The target (residues written without a prefix) is Immunity protein 8 of a polymorphic toxin system from Umezawaea, possibly one domain of it: MEASLFALVSVDDELAVFAYGMEIADGDKTDVVIYRRDPESRKTMFGLHESVARAVRFCSRHAQVKVLWLEDELDQRAEPA

The starting antibody Fv, with its heavy (H:) and light (L:) chains each numbered sequentially, is: VH: EVQLVESGGGLVQPGGSLRLSCAASGFTFSGHYMSWVRQAPGKGLEWVSVIRNSRNIYYADSVKGRFTISRHNSKNTLYLQMNSLRAEDTAVYYCARSDFVIDVWGQGTTVTVSS VL: DIVMTQSPSFLSASVGDRVTITCRASQGVIEDNIAWYQQKPGKAPKLLIYALDLLESGVPSRFSGSGSGTEFTLTISSLQPEDFATYYCQQLGPHRRLTFGQGTKLEIK

Predicted structure:
Amino acid sequence: MEASLFALVSVDDELAVFAYGMEIADGDKTDVVIYRRDPESRKTMFGLHESVARAVRFCSRHAQVKVLWLEDELDQRAEPA
Amino acid sequence: EVQLVESGGGLVQPGGSLRLSCAASGFTFSGHYMSWVRQAPGKGLEWVSVIRNSRNIYYADSVKGRFTISRHNSKNTLYLQMNSLRAEDTAVYYCARSDFVIDVWGQGTTVTVSS
Amino acid sequence: DIVMTQSPSFLSASVGDRVTITCRASQGVIEDNIAWYQQKPGKAPKLLIYALDLLESGVPSRFSGSGSGTEFTLTISSLQPEDFATYYCQQLGPHRRLTFGQGTKLEIK
């Protein structure tokens, strides 16, 4: 089982983070968890999706987004400099 | 402007080796899955390999053991090392940004494997 | 691996026609991992549709995608002269393995 962190960012500005997510791969099965906190209302929203594409589809109702995969600290420690 | 520019294609004999490069610009290269996709003359598209990092590298069965995908993130460059080349490896090779779909394609570089 | 089979392999139609291209998966796939590409001779492919039915930016609204289970379609509601191309479906499997259909060449009468 492997987890990969990502951000959903604006297609126009990679610094504009819409949401954070995690893709969890376990054999042939994939789950995607999305976290978003509305900066105005401060409501926390979680989503569970069967794929990154589904998560992007869900978010496309609100903003045009793209995926930016994030390096985690464990991957950095496992790779030689 | 997002761009992918392949280079390193050419004519090579069967059993030979060739290294392809892909220069990326206009986006955060390190934050994306990158693929090689090939197309033999007059044929369809065939996925070859994908990389995100050292733990997320996958190959098509037809090239596993002969091809090695790699990247150098500070140089914004994707590589494909092709060894033990065969005639059926003759194709145009495309560099592709491929997080869940291919939304950016390069123009391709041509590899011809022939005696 | 999942095999994607397109039909028809060749299609000839007139400007203004409604055109449908079918892609069938050899087993069930995640529907939102289905995409469609257009390729004109001598050019790299271009993304048309992702996540089953979402249009890529700049793609005309005459293109649409649909399907479920193992059968997926690309529809062009009113064929235009610039739609002369080869079309590929694609699915994304486990471990980021991409699989393309064999292609459908669309010719305009």

All structures and binding effects here are inferred by computation, not observed in experiments.

What happens when the starting design receives H:T28I, H:S54G and H:F100Y, one in each heavy-chain CDR?

Result: The modelled interface improves, and this mutant becomes the current lead. H:I28 gives up threonine's side-chain hydrogen bond to E14, but keeps the backbone one and rests against both E14 and L68. H:H32 gains a hydrogen bond to E14. H:G54 grazes D75 and E79, while H:Y100 covers the same hydrophobic patch as phenylalanine: V52, A53, V56 and V67. The changes around E14 may explain the gain, though no mutation is tested alone.

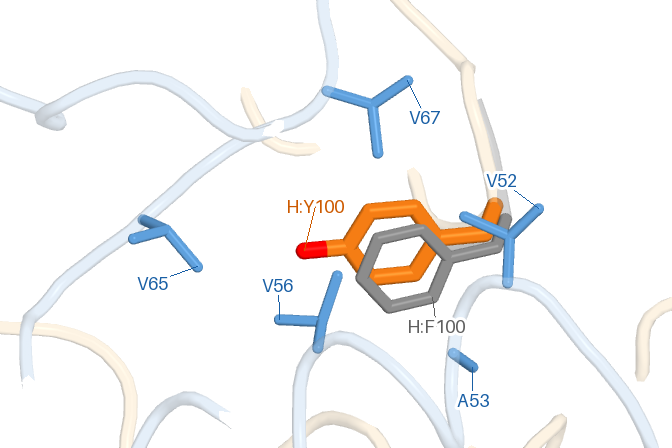
H:F100Y beside V52, A53, V56 and V67, with the old side chain in gray, the new one in orange and target residues in blue. Here and below, any dashes link polar atoms that lie close in one sampled model; the description keeps to bonds found in a majority of the models.

How does H:N53L, in CDR-H2, affect the complex?

Result: The predicted effect is neutral, so the lead stays. Asparagine lies against D75, whereas leucine lies along E71, D72 and E73, and H:S30 picks up a hydrogen bond to D72. This acidic stretch seems to accept a nonpolar neighbor without rewarding it.

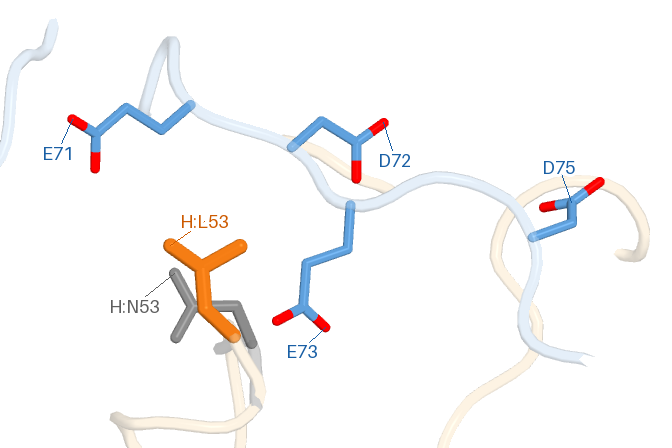
H:N53L with E71, D72, E73 and D75.

What does H:I28S do in CDR-H1?

Result: It is predicted to destabilize the complex and is dropped. Serine retains the backbone hydrogen bond to E14 but loses isoleucine's packing against E14 and L68. H:D99 gains contact with V67, yet the hydrogen bonds from H:H32 to E14 and H:N56 to E2 disappear. Nonpolar bulk here probably helps seat the loop.

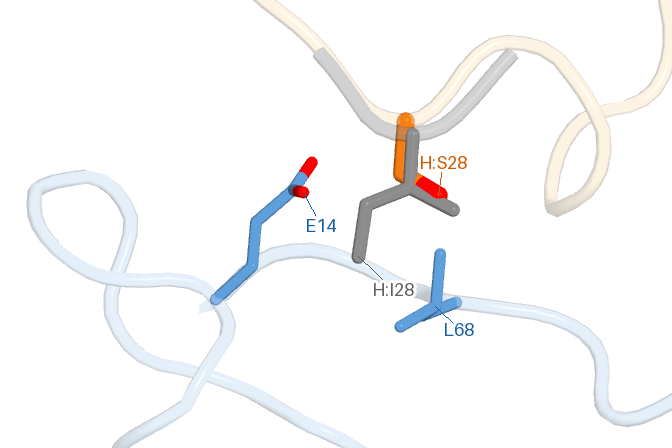
H:I28S with E14 and L68.

What follows from H:G31E, further along the same loop?

Result: The modelled interaction gets much weaker, and glycine stays. The backbone-to-backbone hydrogen bond with W69 survives, and glutamate adds packing on that strand at L68 and W69. However, H:H32 loses its bond to E14 and H:N56 its bond to E2. A side chain may crowd this close backbone pairing, and a negative charge is an unlikely match for an already acidic region.

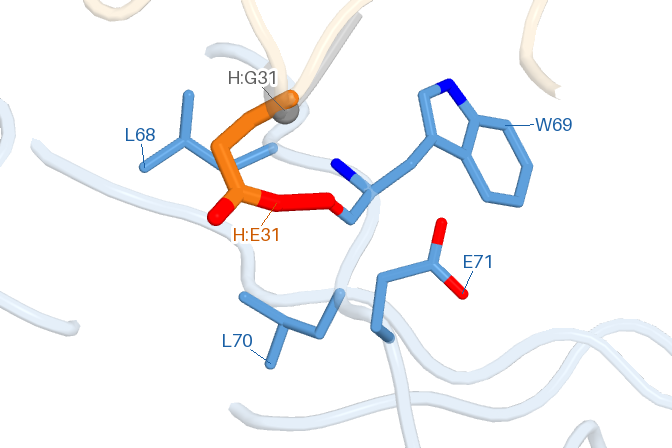
H:G31E with L68, W69, L70 and E71.

And how does H:G31V fare at that position?

Result: The predicted effect is negative, so the lead is unchanged. Valine keeps the W69 backbone bond and touches L68, and L:N33 gains a hydrogen bond to S51. But H:I28 loses its backbone bond to E14 and its contact with L68, and H:H32 again lets go of E14. Since an uncharged residue also costs something, the loop appears to need glycine's small size or backbone freedom.

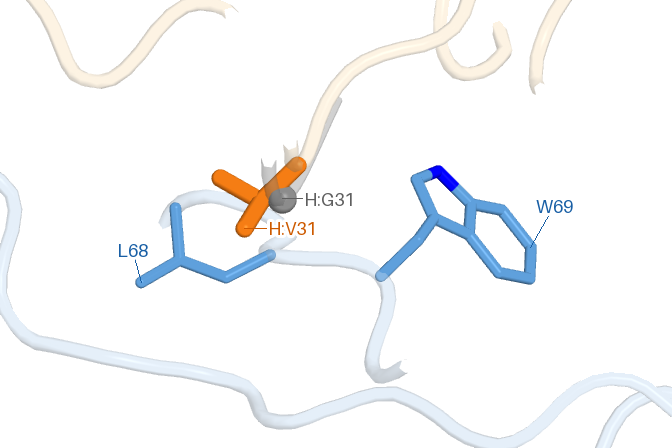
H:G31V with L68 and W69.

What comes of combining H:N53Y, H:Y100W and L:L52Y, in CDR-H2, CDR-H3 and CDR-L2?

Result: The modelled interface deteriorates sharply, and none is kept. H:W100 still meets V52, A53 and V56 on the helix but loses V67 on the strand. H:Y53 contacts E71 as well as D75, while neighboring H:R52 loses its salt bridge to E71. L:Y52, like leucine, only brushes R57. New contacts from H:D99 to W69 and L:E31 to R54 do not compensate. Tryptophan may fit the patch poorly, but the tyrosines could share the blame.

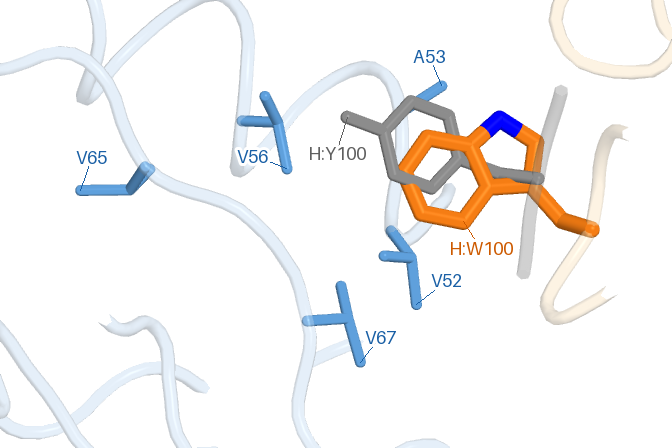
H:Y100W with V52, A53, V56 and V67.

How does CDR-H1 respond to H:G31M, H:H32Y and H:Y33A together?

Result: This mutant is far inferior by the score and is set aside. H:M31 keeps the W69 backbone bond and touches L68, and H:Y32 hydrogen-bonds to K66 in addition to E14. H:A33, lacking a ring, hardly reaches W69. The antibody shifts on the target: H:R52 trades its E71 salt bridge for one with E23, and the light chain finds Q64 and D28, but H:I28 leaves L68 and H:N56 leaves E2. Added bulk at H:31 and lost cover over W69 are both plausible causes.

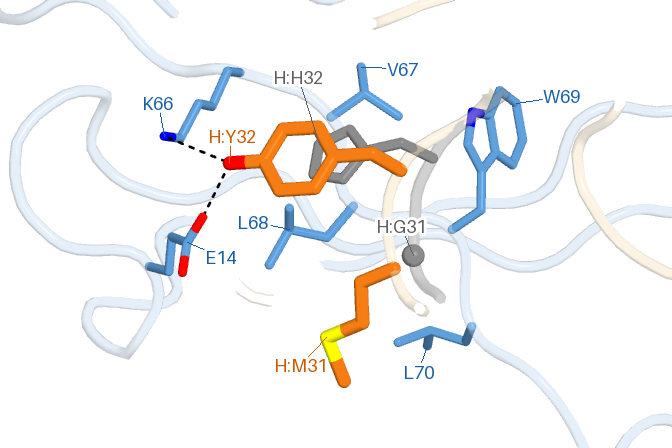
H:H32Y and H:G31M with E14, K66, L68 and W69.

What is the effect of H:I28M, H:R97H and L:D53Q, in CDR-H1, CDR-H3 and CDR-L2?

Result: The modelled interaction gets weaker, leaving the lead in place. H:M28 keeps isoleucine's contacts and extends to L15. H:H97 removes the positive charge near K66 but makes no stable contact itself. L:Q53 merely rests on R57 where aspartate forms a salt bridge, and H:N56 loses its bond to E2. The lost polar contacts may outweigh the extra packing, although the individual effects cannot be separated.

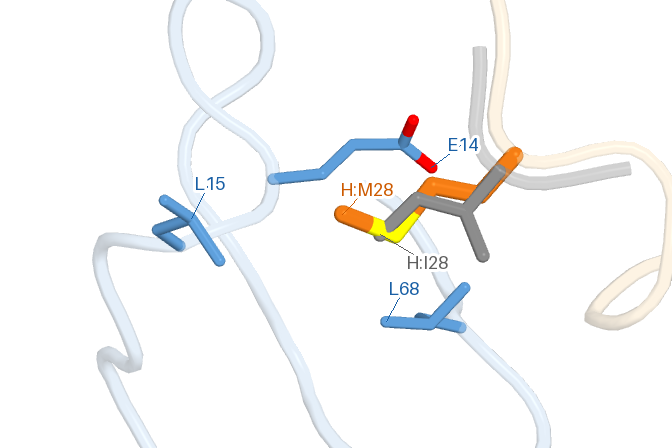
H:I28M with E14, L15 and L68.

What about L:I30M, L:D53M and L:R96K, one in each light-chain CDR?

Result: The predicted interaction is about as strong as before, and the lead is retained. L:M30 settles against E50, which isoleucine only skims. L:K96 preserves arginine's salt bridge to E23 and its contact with W69. L:M53 replaces the R57 salt bridge with packing, so that bridge is either dispensable or offset by the other changes.

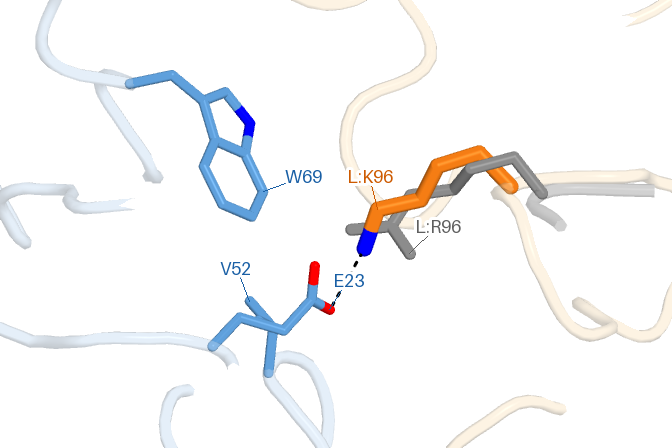
L:R96K with E23, V52 and W69.

What does L:D32E change in CDR-L1?

Result: It is predicted to stabilize the complex, and the mutant becomes the current lead. Glutamate keeps aspartate's salt bridges to R54 and R57 and its packing on A53 and R54, and now also lies against R57. Nearby, L:E31 gains a salt bridge to R57, L:I30 packs against S51, and L:N33 hydrogen-bonds to S51. The same charge on a longer side chain probably lets the whole loop settle against this basic helix.

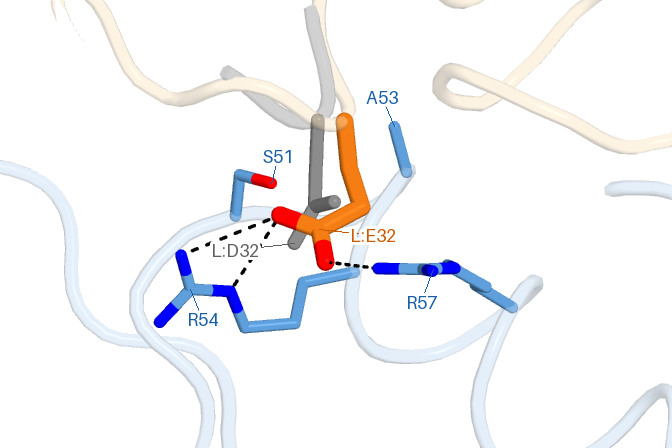
L:D32E with S51, A53, R54 and R57.

Where do H:Y100F and H:V101K in CDR-H3, with L:R96Y in CDR-L3, take the design?

Result: The predicted effect is positive, and all three mutations pass into the current lead. H:F100 restores the original ring on the same hydrophobic patch. H:K101, like valine, has no lasting target contact. L:Y96 exchanges the E23 salt bridge for a hydrogen bond and packs against both E23 and W69. A ring tipped with a hydroxyl plausibly suits this mixed aromatic and acidic site, but the gain belongs to the set.

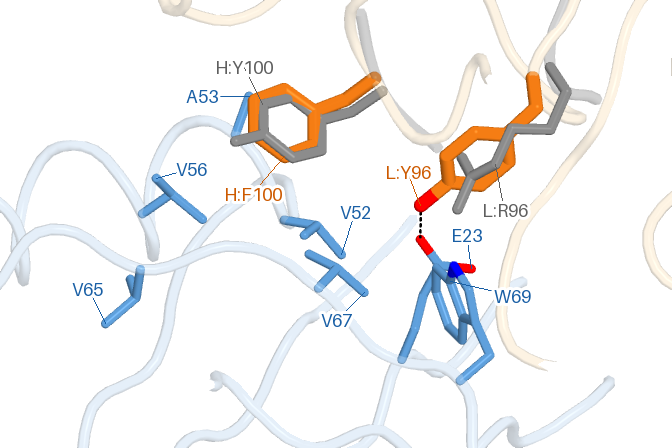
H:Y100F and L:R96Y with E23, V52, A53, V56, V67 and W69.

How does L:Y96I compare?

Result: The modelled interface deteriorates, so tyrosine stays. Isoleucine holds on to neither E23 nor W69. Arginine, lysine and tyrosine all reach both, suggesting that this position needs length and a hydrogen-bond donor.

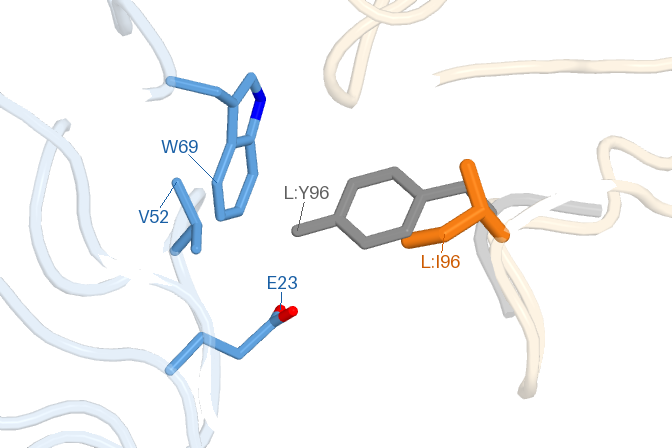
L:Y96I with E23, V52 and W69.

What happens with H:D99V, L:E32W and L:P94Y, in CDR-H3, CDR-L1 and CDR-L3?

Result: The mutant is greatly inferior by the score and is discarded. No reliable binding arrangement emerges, so its contacts cannot be read. In the lead, H:D99 hydrogen-bonds to W69, L:E32 pairs with R54 and R57, and L:P94 rests on D28. Valine and tryptophan cannot reproduce the interactions of those carboxylates, which is a possible explanation.

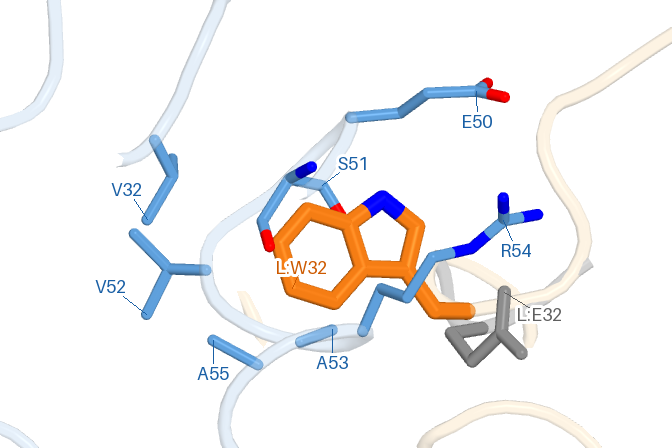
L:E32W laid onto the current lead's pose, with E50, S51, A53 and R54.

What do H:H32R and H:Y33F in CDR-H1 do alongside L:N33S in CDR-L1?

Result: They are predicted to destabilize the complex severely, and none is adopted. H:R32 abandons histidine's bond to E14 and contact with L68, only grazing V67 and W69. H:F33 still covers W69, but the shorter L:S33 loses the bond to S51. H:R52 and H:N53 also release E71. The cost probably reflects these scattered losses, and a positive charge at H:32 does not secure a pairing with E14.

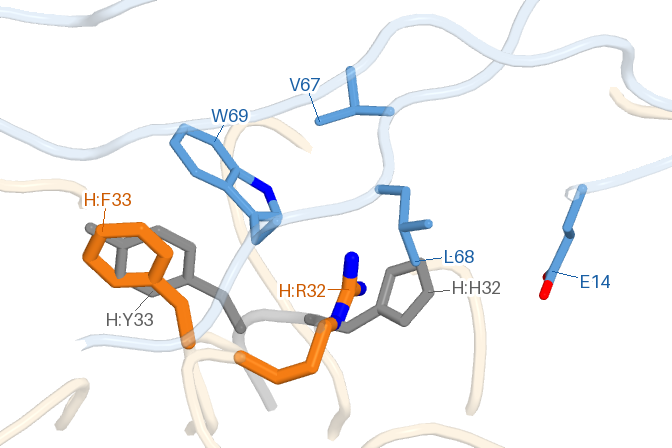
H:H32R and H:Y33F with E14, V67, L68 and W69.

How does the lead take H:F100P in CDR-H3 with L:I30Y and L:E31R in CDR-L1?

Result: The modelled interaction gets weaker, and the lead stands. H:P100 touches only A53 of the hydrophobic patch. L:Y30 skims E50 and R54, losing isoleucine's packing on E50 and S51. L:R31 puts a positive charge beside R57 in place of a salt bridge. L:A51 gains a backbone bond to R57, but the links from L:E32 to R57, L:N33 to S51 and L:L54 to S60 vanish. Lost packing and charge repulsion probably both contribute.

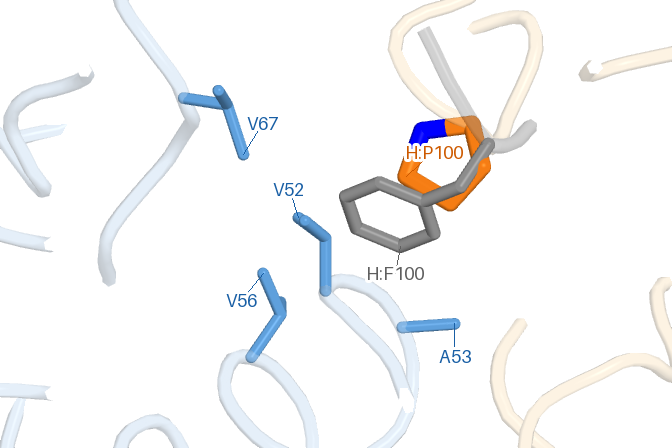
H:F100P with V52, A53, V56 and V67.

The best design overall carries H:T28I, H:S54G, H:V101K, L:D32E and L:R96Y. It is far superior to the start by the score, with a confidently predicted interface: VH: EVQLVESGGGLVQPGGSLRLSCAASGFIFSGHYMSWVRQAPGKGLEWVSVIRNGRNIYYADSVKGRFTISRHNSKNTLYLQMNSLRAEDTAVYYCARSDFKIDVWGQGTTVTVSS VL: DIVMTQSPSFLSASVGDRVTITCRASQGVIEENIAWYQQKPGKAPKLLIYALDLLESGVPSRFSGSGSGTEFTLTISSLQPEDFATYYCQQLGPHYRLTFGQGTKLEIK

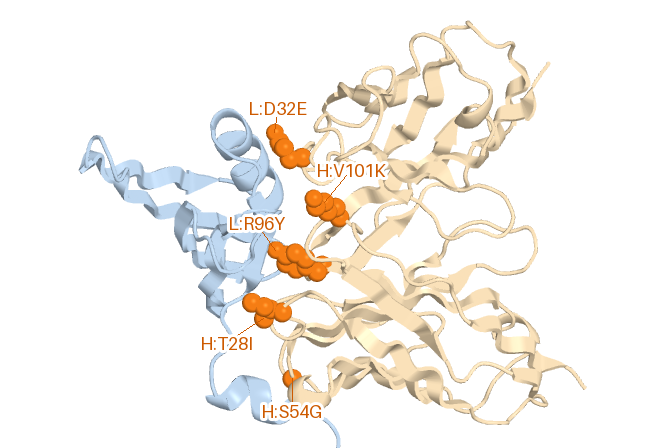
The final complex, with the target in pale blue, the binder in pale orange and side chains that differ from the start as orange spheres.

What does this target want from a binder?

The predictions favor phenylalanine or tyrosine at H:100 over V52, A53, V56 and V67, and acidic residues facing R54 and R57, especially glutamate at L:32, supported by L:E31. Around W69 they favor glycine at H:31 for backbone pairing, a ring at H:33, the H:D99 hydrogen bond, and a long donor such as tyrosine at L:96 that also reaches E23. Isoleucine at H:28 and histidine at H:32 engage E14 and L68, while H:R52 pairs with E71.

They disfavor the side chains tried at H:31, serine at H:28 and isoleucine at L:96. With less certainty, because these come only in combinations, they also argue against tryptophan or proline at H:100, removing the acids at H:99 and L:32, and placing a positive charge next to R57.